# Side-chain replacements in a nanobody against a cystatin-B-like protein

The target is a cystatin-B-like protein from Misgurnus anguillicaudatus.

Target sequence: MASNWSSEKEATPEIQEICNRMKPFAEGSVGLTFSVFIAKQYIFQFNEDTHKMKYSIRVQGQDYYIHLEVAKSPVEELKFINCLLPRTADDPLPHF

Starting nanobody, numbered sequentially along the chain: QVQLVESGGGLVQPGGSLRLSCAASGFLLKDYFVSWVRQAPGEGFEWVSSITRGGNTLDGDSAKGRFTTSRDDAKNTLYLQMSNLQPEDTGVYYCATLELSARNRGSGSWGQGTQVTVSS

The predicted pose of the binder on its target:
Amino acid sequence: MASNWSSEKEATPEIQEICNRMKPFAEGSVGLTFSVFIAKQYIFQFNEDTHKMKYSIRVQGQDYYIHLEVAKSPVEELKFINCLLPRTADDPLPHF
Amino acid sequence: QVQLVESGGGLVQPGGSLRLSCAASGFLLKDYFVSWVRQAPGEGFEWVSSITRGGNTLDGDSAKGRFTTSRDDAKNTLYLQMSNLQPEDTGVYYCATLELSARNRGSGSWGQGTQVTVSS
């Protein structure tokens, strides 16, 4: 059964930790270093059939935002999927 | 009409310095995330640096410690001050308004580029 994406939620310490772990992969993917990388909001999707989690996270940089996409595998391993910058605070978080 | 025009390239000895300029017309640079990108002969594009709308800089590995990016809002011009140039810095340097993603690079407006050659 397909799962819907959640509404937007304020970031928690757990979401910030996900962002911290994914930061080096995001930096490597675009060839930049992010001096500020603060989780602000997120949405998630859980697939009950596969047990796969997807996170779409609004990350604050200095004066711009980054949209970060992260998945959790069936073995609960976090995986970097994508990042997109620059974003504004009003740009909707992507479903992926 | 939106244009970005790079200038200031040339031939320089290893260890030398150059200042590149990127003049914008048809839009204000301060309203955009603007980047310096380079392409060496036979290579893909490499990110050099970016400047945000608020004037903060993000540096790529090639720019670390040697290149400084700045913007003069009154002149609507982006600058790249390059120092301690080495042969591996040889390439065409572009300024561009870009969105970046792990899947895509390089969508946006680009200039025509300015050649930098570092040769002993």

Every structure and binding effect described here is predicted by computation, not measured.

## Round 1: L100T

The binder's L100, in CDR3, packs against the target's L85, and their backbones share a hydrogen bond. L100T is predicted to be highly unfavorable for binding. The variant has no reliable docked position, probably because the shorter, more polar threonine covers the target's leucine poorly. The starting design remains the current lead.

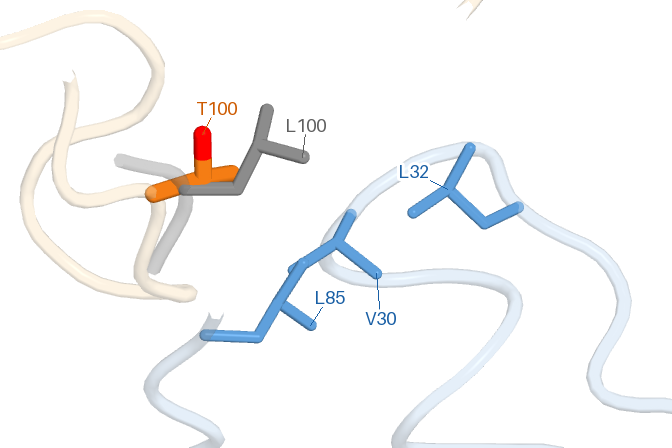
L100T beside the target's V30, L32 and L85, with the old side chain in gray, the new one in orange and target residues in blue. In every panel, a dashed line is a polar contact in that particular model; the text counts only contacts that most of the models share.

## Round 2: N56Y

In CDR2, the binder's N56 rests against the target's Q62. Under N56Y, the modelled interface becomes stronger. Tyrosine reaches both Q62 and D63 of the target, and its broader surface may outweigh the packing that the binder's T52 loses with D63. This variant becomes the current lead.

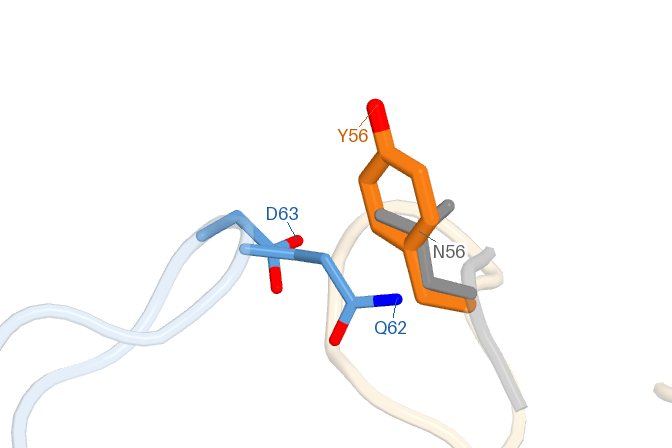
N56Y with the target's Q62 and D63.

## Round 3: Y56T

The binder's new Y56 lies across the target's Q62 and D63. Swapped into the current lead, Y56T severely impairs predicted binding. Threonine packs against Q62 and hydrogen-bonds to it, but leaves D63. Elsewhere, the binder's K64 gains a hydrogen bond to the target's T33, while its R105 bonds to the backbone of the target's S29 and packs against V30. Losing the D63 contact may matter, but the contacts do not explain so large a decline. Y56 stays.

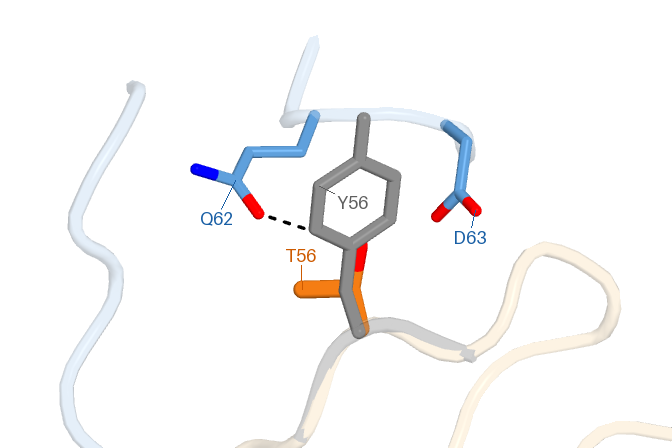
Y56T with the target's Q62 and D63.

## Round 4: T52Y and E99F

The binder's T52, in CDR2, hydrogen-bonds to the target's D63 and packs against Y64, while its E99, in CDR3, forms a salt bridge with the target's R87. The computed outcome of T52Y with E99F is a large loss of binding. No dependable arrangement of the complex emerges. Trading two polar partners for bulky rings could cost both interactions, though neither replacement can be blamed individually. Both are discarded.

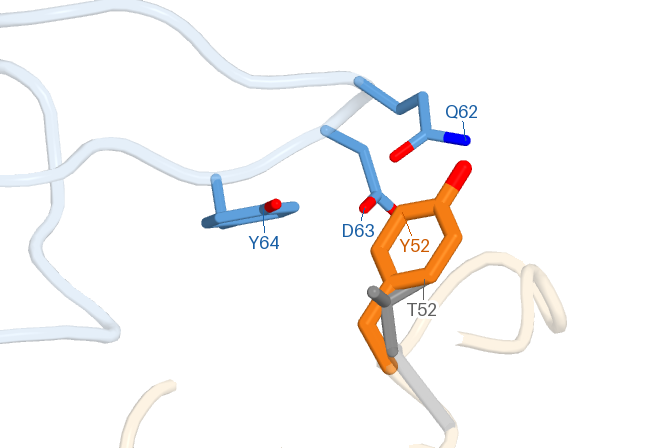
T52Y near the target's Q62, D63 and Y64, with the variant laid onto the earlier design's pose.

## Round 5: L58Q

The binder's L58, in CDR2, sits against the target's L32, F34 and Y64. L58Q is expected to be very unfavorable for binding. The nanobody's placement becomes uncertain, plausibly because this hydrophobic cluster offers a polar amide little in return for shedding its water. Leucine is retained.

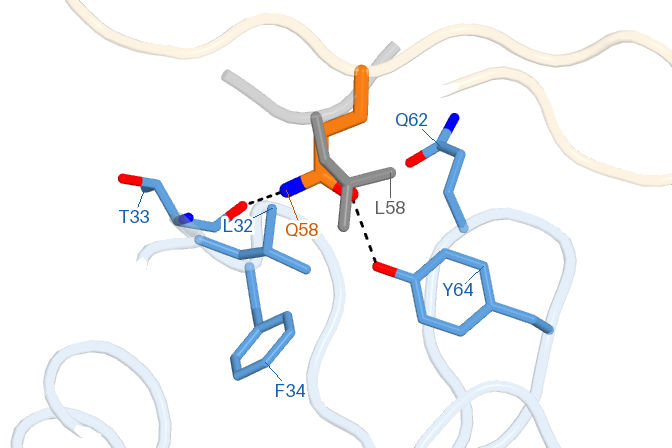
L58Q among the target's L32, T33, F34, Q62 and Y64.

## Round 6: E99Y and L100I

The binder's E99 pairs with the target's R87. In the current lead, the neighboring L100 contacts the target's V30, L32 and L85 and keeps its backbone bond to L85. Under E99Y and L100I, the predicted interface becomes much weaker. The complex cannot be modelled with confidence. Tyrosine removes the charge pair, and isoleucine branches closer to the backbone than leucine does, so either could be responsible. Neither is kept.

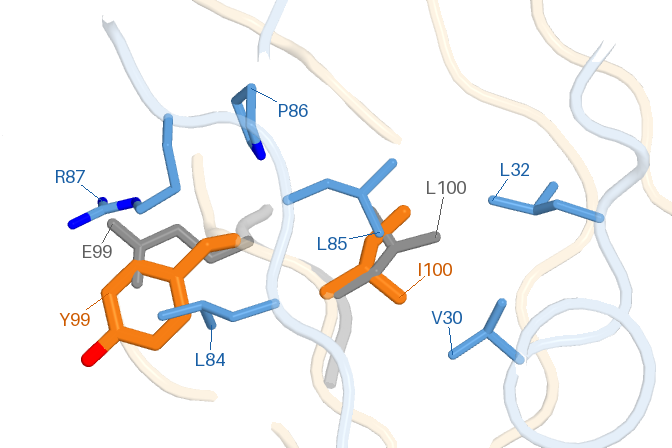
E99Y and L100I with the target's V30, L32 and L84 to R87.

## Round 7: E99P

Here the binder's E99, the salt-bridge partner of the target's R87, is replaced alone. Introduced into the current lead, E99P impairs predicted binding. Proline only grazes the target's L84, L85, P86 and R87. The missing charge pair is the likely cause, although proline also constrains the CDR3 backbone. Glutamate stays.

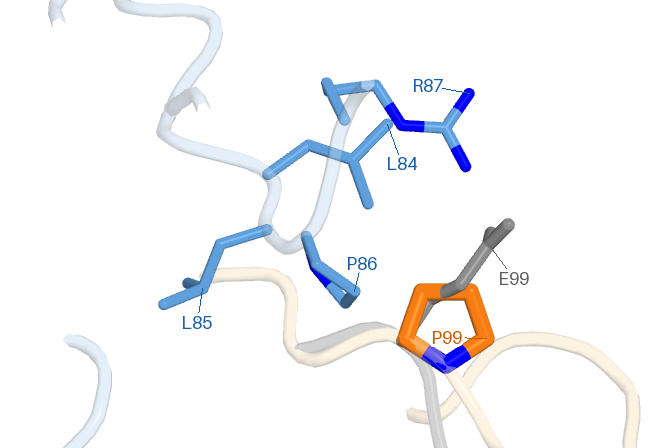
E99P alongside the target's L84, L85, P86 and R87.

## Round 8: K30R and S50A

The binder's K30, in CDR1, has no persistent contact with the target, and its S50, in CDR2, just brushes the target's L32. The outcome of K30R with S50A is a predicted gain in binding. R30 likewise makes no lasting contact, and A50 remains at the fringe of L32. Removing a hydroxyl near a hydrophobic residue might help, but the contacts neither explain the gain nor assign it to one replacement. Both enter the current lead.

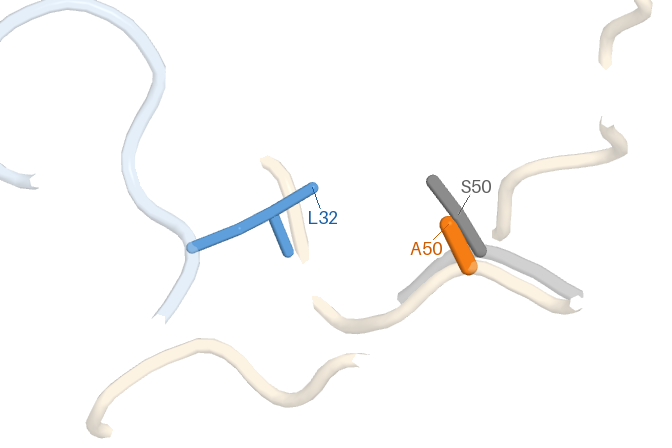
S50A next to the target's L32.

## Round 9: F33Y

The binder's F33, in CDR1, packs against L85 and P86 in a target loop. F33Y is computed to be strongly unfavorable for binding. No convincing docking is found. Since the only addition is a hydroxyl, the ring probably occupies a snug, nonpolar site with little room for it. Phenylalanine is retained.

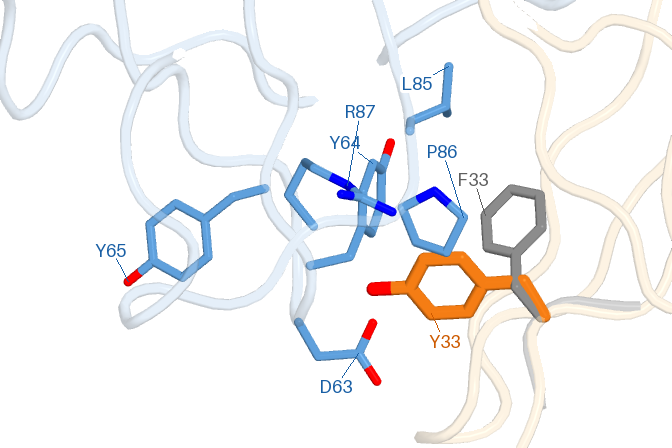
F33Y near the target's D63 to Y65 and L85 to R87, with the variant laid onto the earlier design's pose.

## Round 10: R53N and S101R

The binder's R53, in CDR2, lightly touches the target's D63, and its S101, in CDR3, packs against the target's L84. Under R53N and S101R, the interface is expected to become far weaker. Both new residues keep those contacts, and the binder's D61 gains a backbone hydrogen bond with the target's G31. The contacts leave the loss unexplained, though removing a positive charge near an aspartate or adding one beside a leucine could contribute. The pair is dropped.

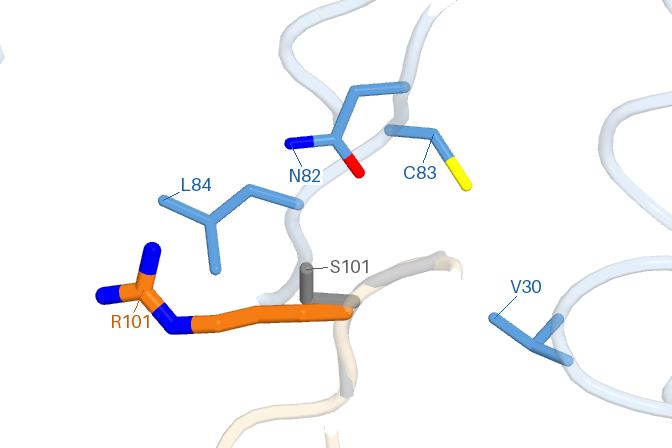
S101R with the target's V30, N82, C83 and L84.

## Round 11: G55T and L98T

The binder's G55, in CDR2, and L98, in CDR3, make only glancing contact with the target's D63 and P86, respectively. Placed in the current lead, G55T and L98T reduce predicted binding. Neither threonine holds a steady contact with the target. So little contact is lost that the cause may be indirect, such as a loop shape that depends on glycine's flexibility. Neither is carried forward.

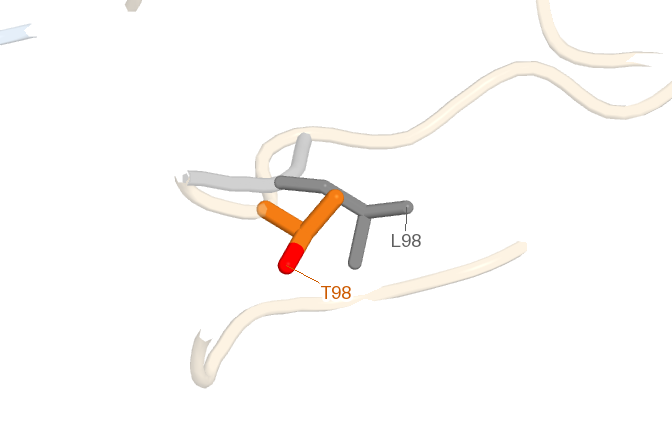
L98T, with no target residue close enough to be drawn.

## Round 12: A50K

The binder's A50 lies at the edge of the target's L32. The modelled outcome of A50K is a major loss of binding. The nanobody finds no well-defined position on the target. Serine and alanine are both accommodated here, which suggests that lysine is too long, or its charge too costly, beside this hydrophobic surface. A50 stays.

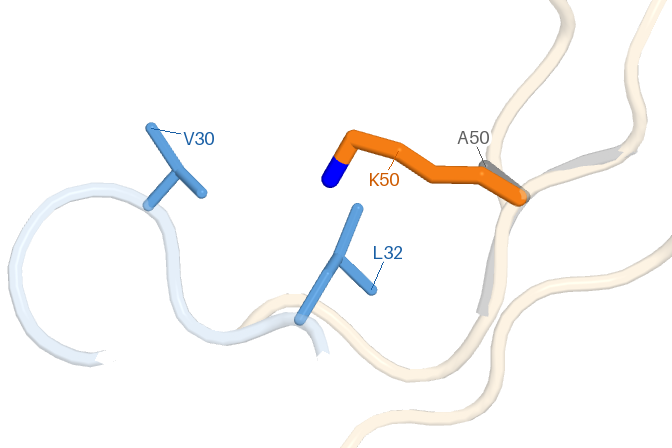
A50K near the target's V30 and L32, with the variant laid onto the earlier design's pose.

## Round 13: Y56R and L58V

The binder's Y56 covers the target's Q62 and D63, and its L58 meets the target's L32, F34 and Y64. Together, Y56R and L58V are predicted to be highly unfavorable for binding. The resulting model is too uncertain to assign contacts. Valine may be too short to fill the hydrophobic cluster, but its effect cannot be separated from that of arginine. The current lead is unchanged.

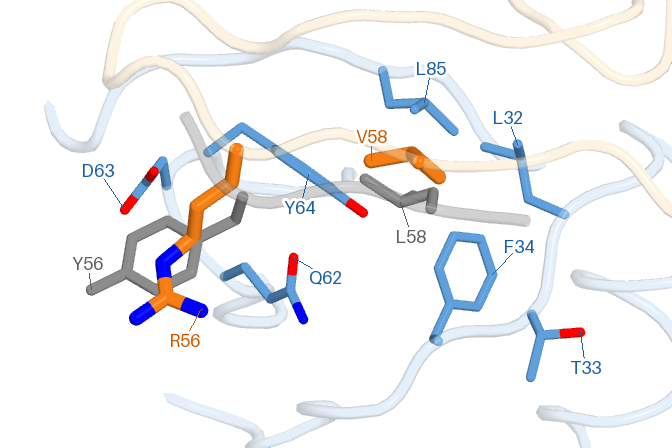
Y56R and L58V with the target's L32 to F34, Q62 to Y64 and L85.

## Round 14: F33Y and D59Y

The binder's F33 rests on the target's L85 and P86, while its D59, in CDR2, shares a backbone hydrogen bond with the target's T33. Under F33Y and D59Y, the computed interface becomes much weaker. Again the docking is unreliable. F33Y alone has this effect in round 9, so the result shows only that D59Y does not rescue it. Both are set aside.

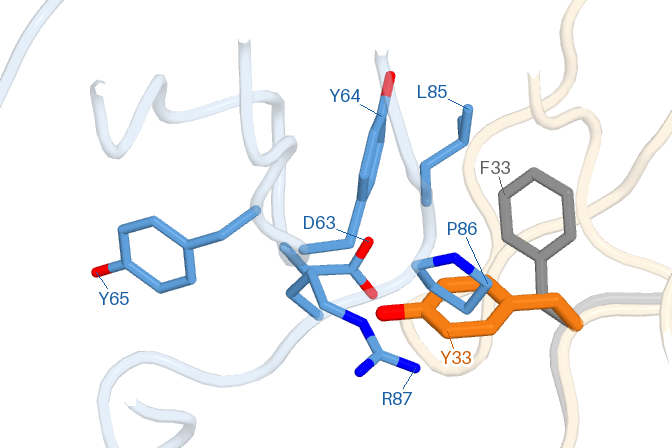
F33Y beside the target's D63 to Y65 and L85 to R87, with the variant laid onto the earlier design's pose.

## Round 15: Y56Q and S101M

The binder's Y56 packs against the target's Q62 and D63, and its S101 against the target's L84. Swapped into the current lead, Y56Q and S101M sharply impair predicted binding. No trustworthy complex results. As in round 10, a long side chain at binder position 101 accompanies a large loss, which may reflect limited space, but both rounds include a second replacement. Y56 and S101 remain.

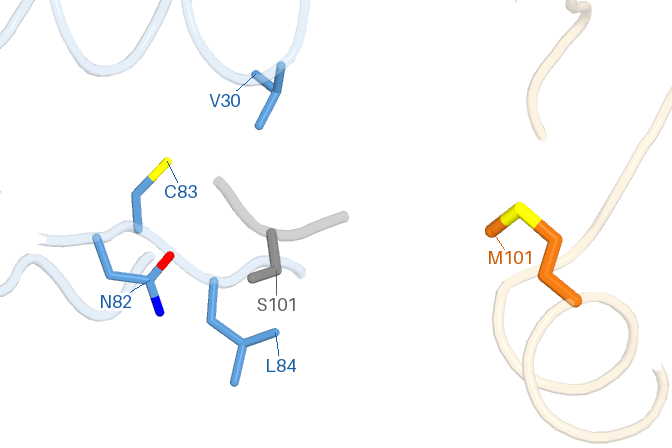
S101M near the target's V30, N82, C83 and L84, with the variant laid onto the earlier design's pose.

## Round 16: Y56N and L98F

The binder's Y56 spans the target's Q62 and D63, whereas its L98 scarcely reaches the target's P86. The expected outcome of Y56N with L98F is a large loss of binding. Asparagine contacts only Q62, the binder's T52 regains its packing against D63, and F98 makes no stable target contact. Undoing round 2 probably accounts for part of the loss, and the bulkier F98 may also disturb CDR3. Neither is adopted.

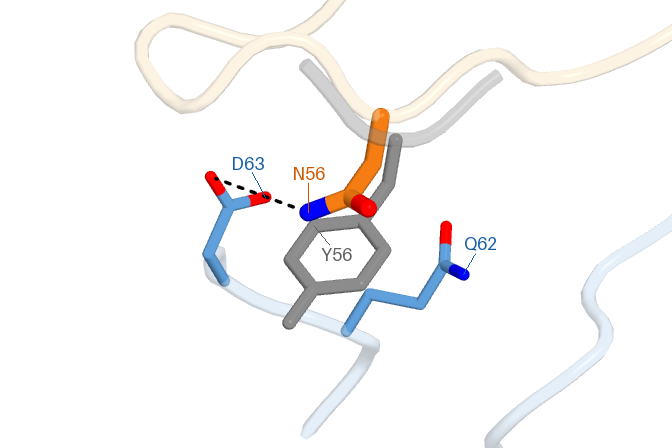
Y56N with the target's Q62 and D63.

## Round 17: R103T

The binder's R103, in CDR3, forms a salt bridge with the target's E69, packs against N82 and hydrogen-bonds to that residue through the backbone. R103T is predicted to be roughly neutral for binding. Threonine loses the salt bridge and only skims N82. The charge pair therefore seems to contribute little, perhaps because water competes for both partners. With no clear gain, the current lead keeps R103.

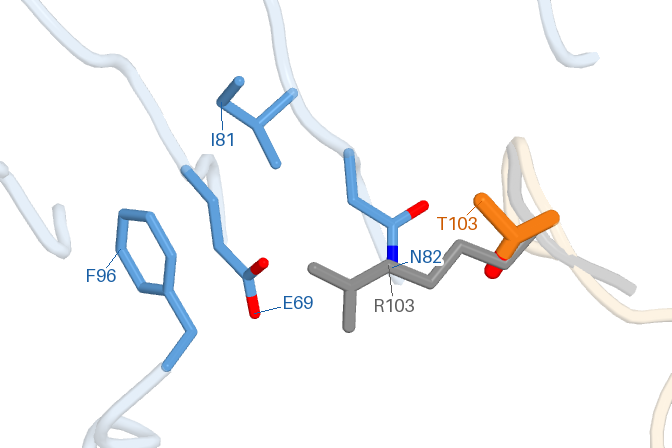
R103T with the target's E69, I81, N82 and F96.

## Round 18: L100G and R103Y

The binder's L100 packs against the target's V30, L32 and L85, with a backbone bond to L85, and its R103 engages the target's E69 and N82. Under L100G and R103Y, the modelled interface becomes far weaker. No credible binding geometry remains. Given rounds 1 and 17, removal of the leucine side chain is the likelier cause, although tyrosine is not tested alone. Both are discarded.

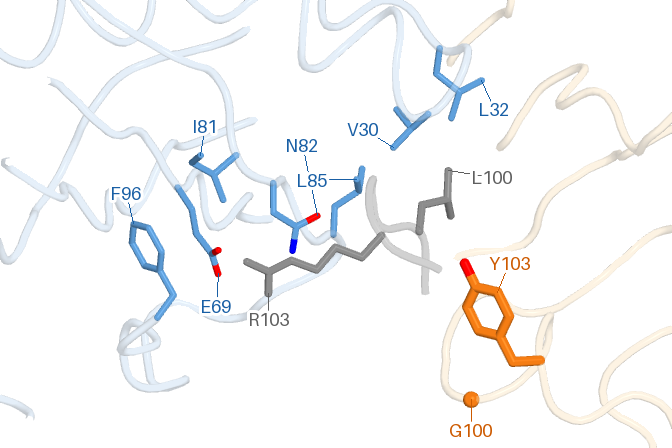
L100G and R103Y near the target's V30, L32, E69, I81, N82, L85 and F96, with the variant laid onto the earlier design's pose.

## Round 19: Y56S and L98G

The binder's Y56 lies on the target's Q62 and D63, and its L98 is marginally in touch with the target's P86. Introduced into the current lead, Y56S and L98G boost predicted binding. Serine packs against Q62 and hydrogen-bonds to D63, while G98 has no steady target contact. The binder's G54 loses its backbone bond to D63, but its R105 now packs against the target's V30 and bonds to that residue's backbone.

Serine may supply a well-placed polar contact, and glycine may let CDR3 settle differently, but their contributions cannot be separated. Both are kept.

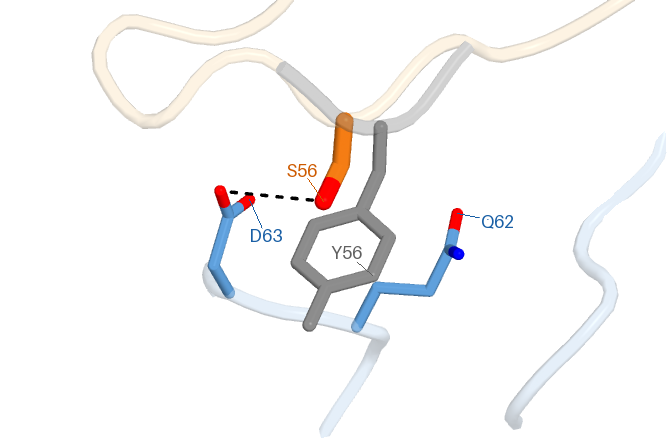
Y56S with the target's Q62 and D63.

## The resulting design

The best design overall carries K30R, S50A, N56S and L98G relative to the start. It is predicted to bind far better than the starting nanobody, and its interface is modelled with confidence.

Final sequence: QVQLVESGGGLVQPGGSLRLSCAASGFLLRDYFVSWVRQAPGEGFEWVSAITRGGSTLDGDSAKGRFTTSRDDAKNTLYLQMSNLQPEDTGVYYCATGELSARNRGSGSWGQGTQVTVSS

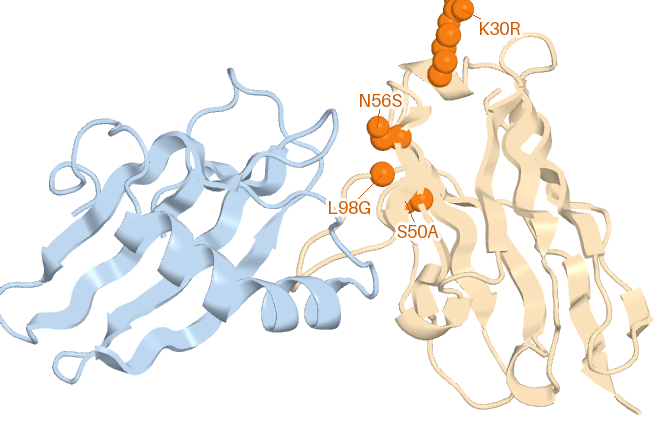
The whole final complex, with the target in pale blue, the binder in pale orange and the side chains that differ from the start as orange spheres.

## What the target asks of a binder

The predictions favor closely fitting hydrophobic side chains at the center of the interface. The binder's F33 covers the target's L85 and P86, its L58 meets L32, F34 and Y64, and its L100 lies against V30 and L85. A single replacement adding polarity at any of the three causes a large predicted loss. The binder's framework W47 on the target's L32, and its A102 on F80 and N82, add further packing, though neither is varied.

Around this core, the models favor an acidic residue at binder position 99, opposite the target's R87, whereas the salt bridge from binder R103 to target E69 appears dispensable. The best design also bonds the backbones of binder D59, L100 and A102 to those of target T33, L85 and C83, and offers the target's D63 two small hydroxyl-bearing partners, T52 and S56. At binder position 56, both favored residues, tyrosine and serine paired with G98, reach Q62 and D63 together, while asparagine and threonine reach only Q62.

The predictions also favor a small residue at binder position 50 and, less certainly, at 98 and 101. They argue against lysine at 50, proline at 99, threonine at 56, and polar groups where the binder covers the target's hydrophobic surface.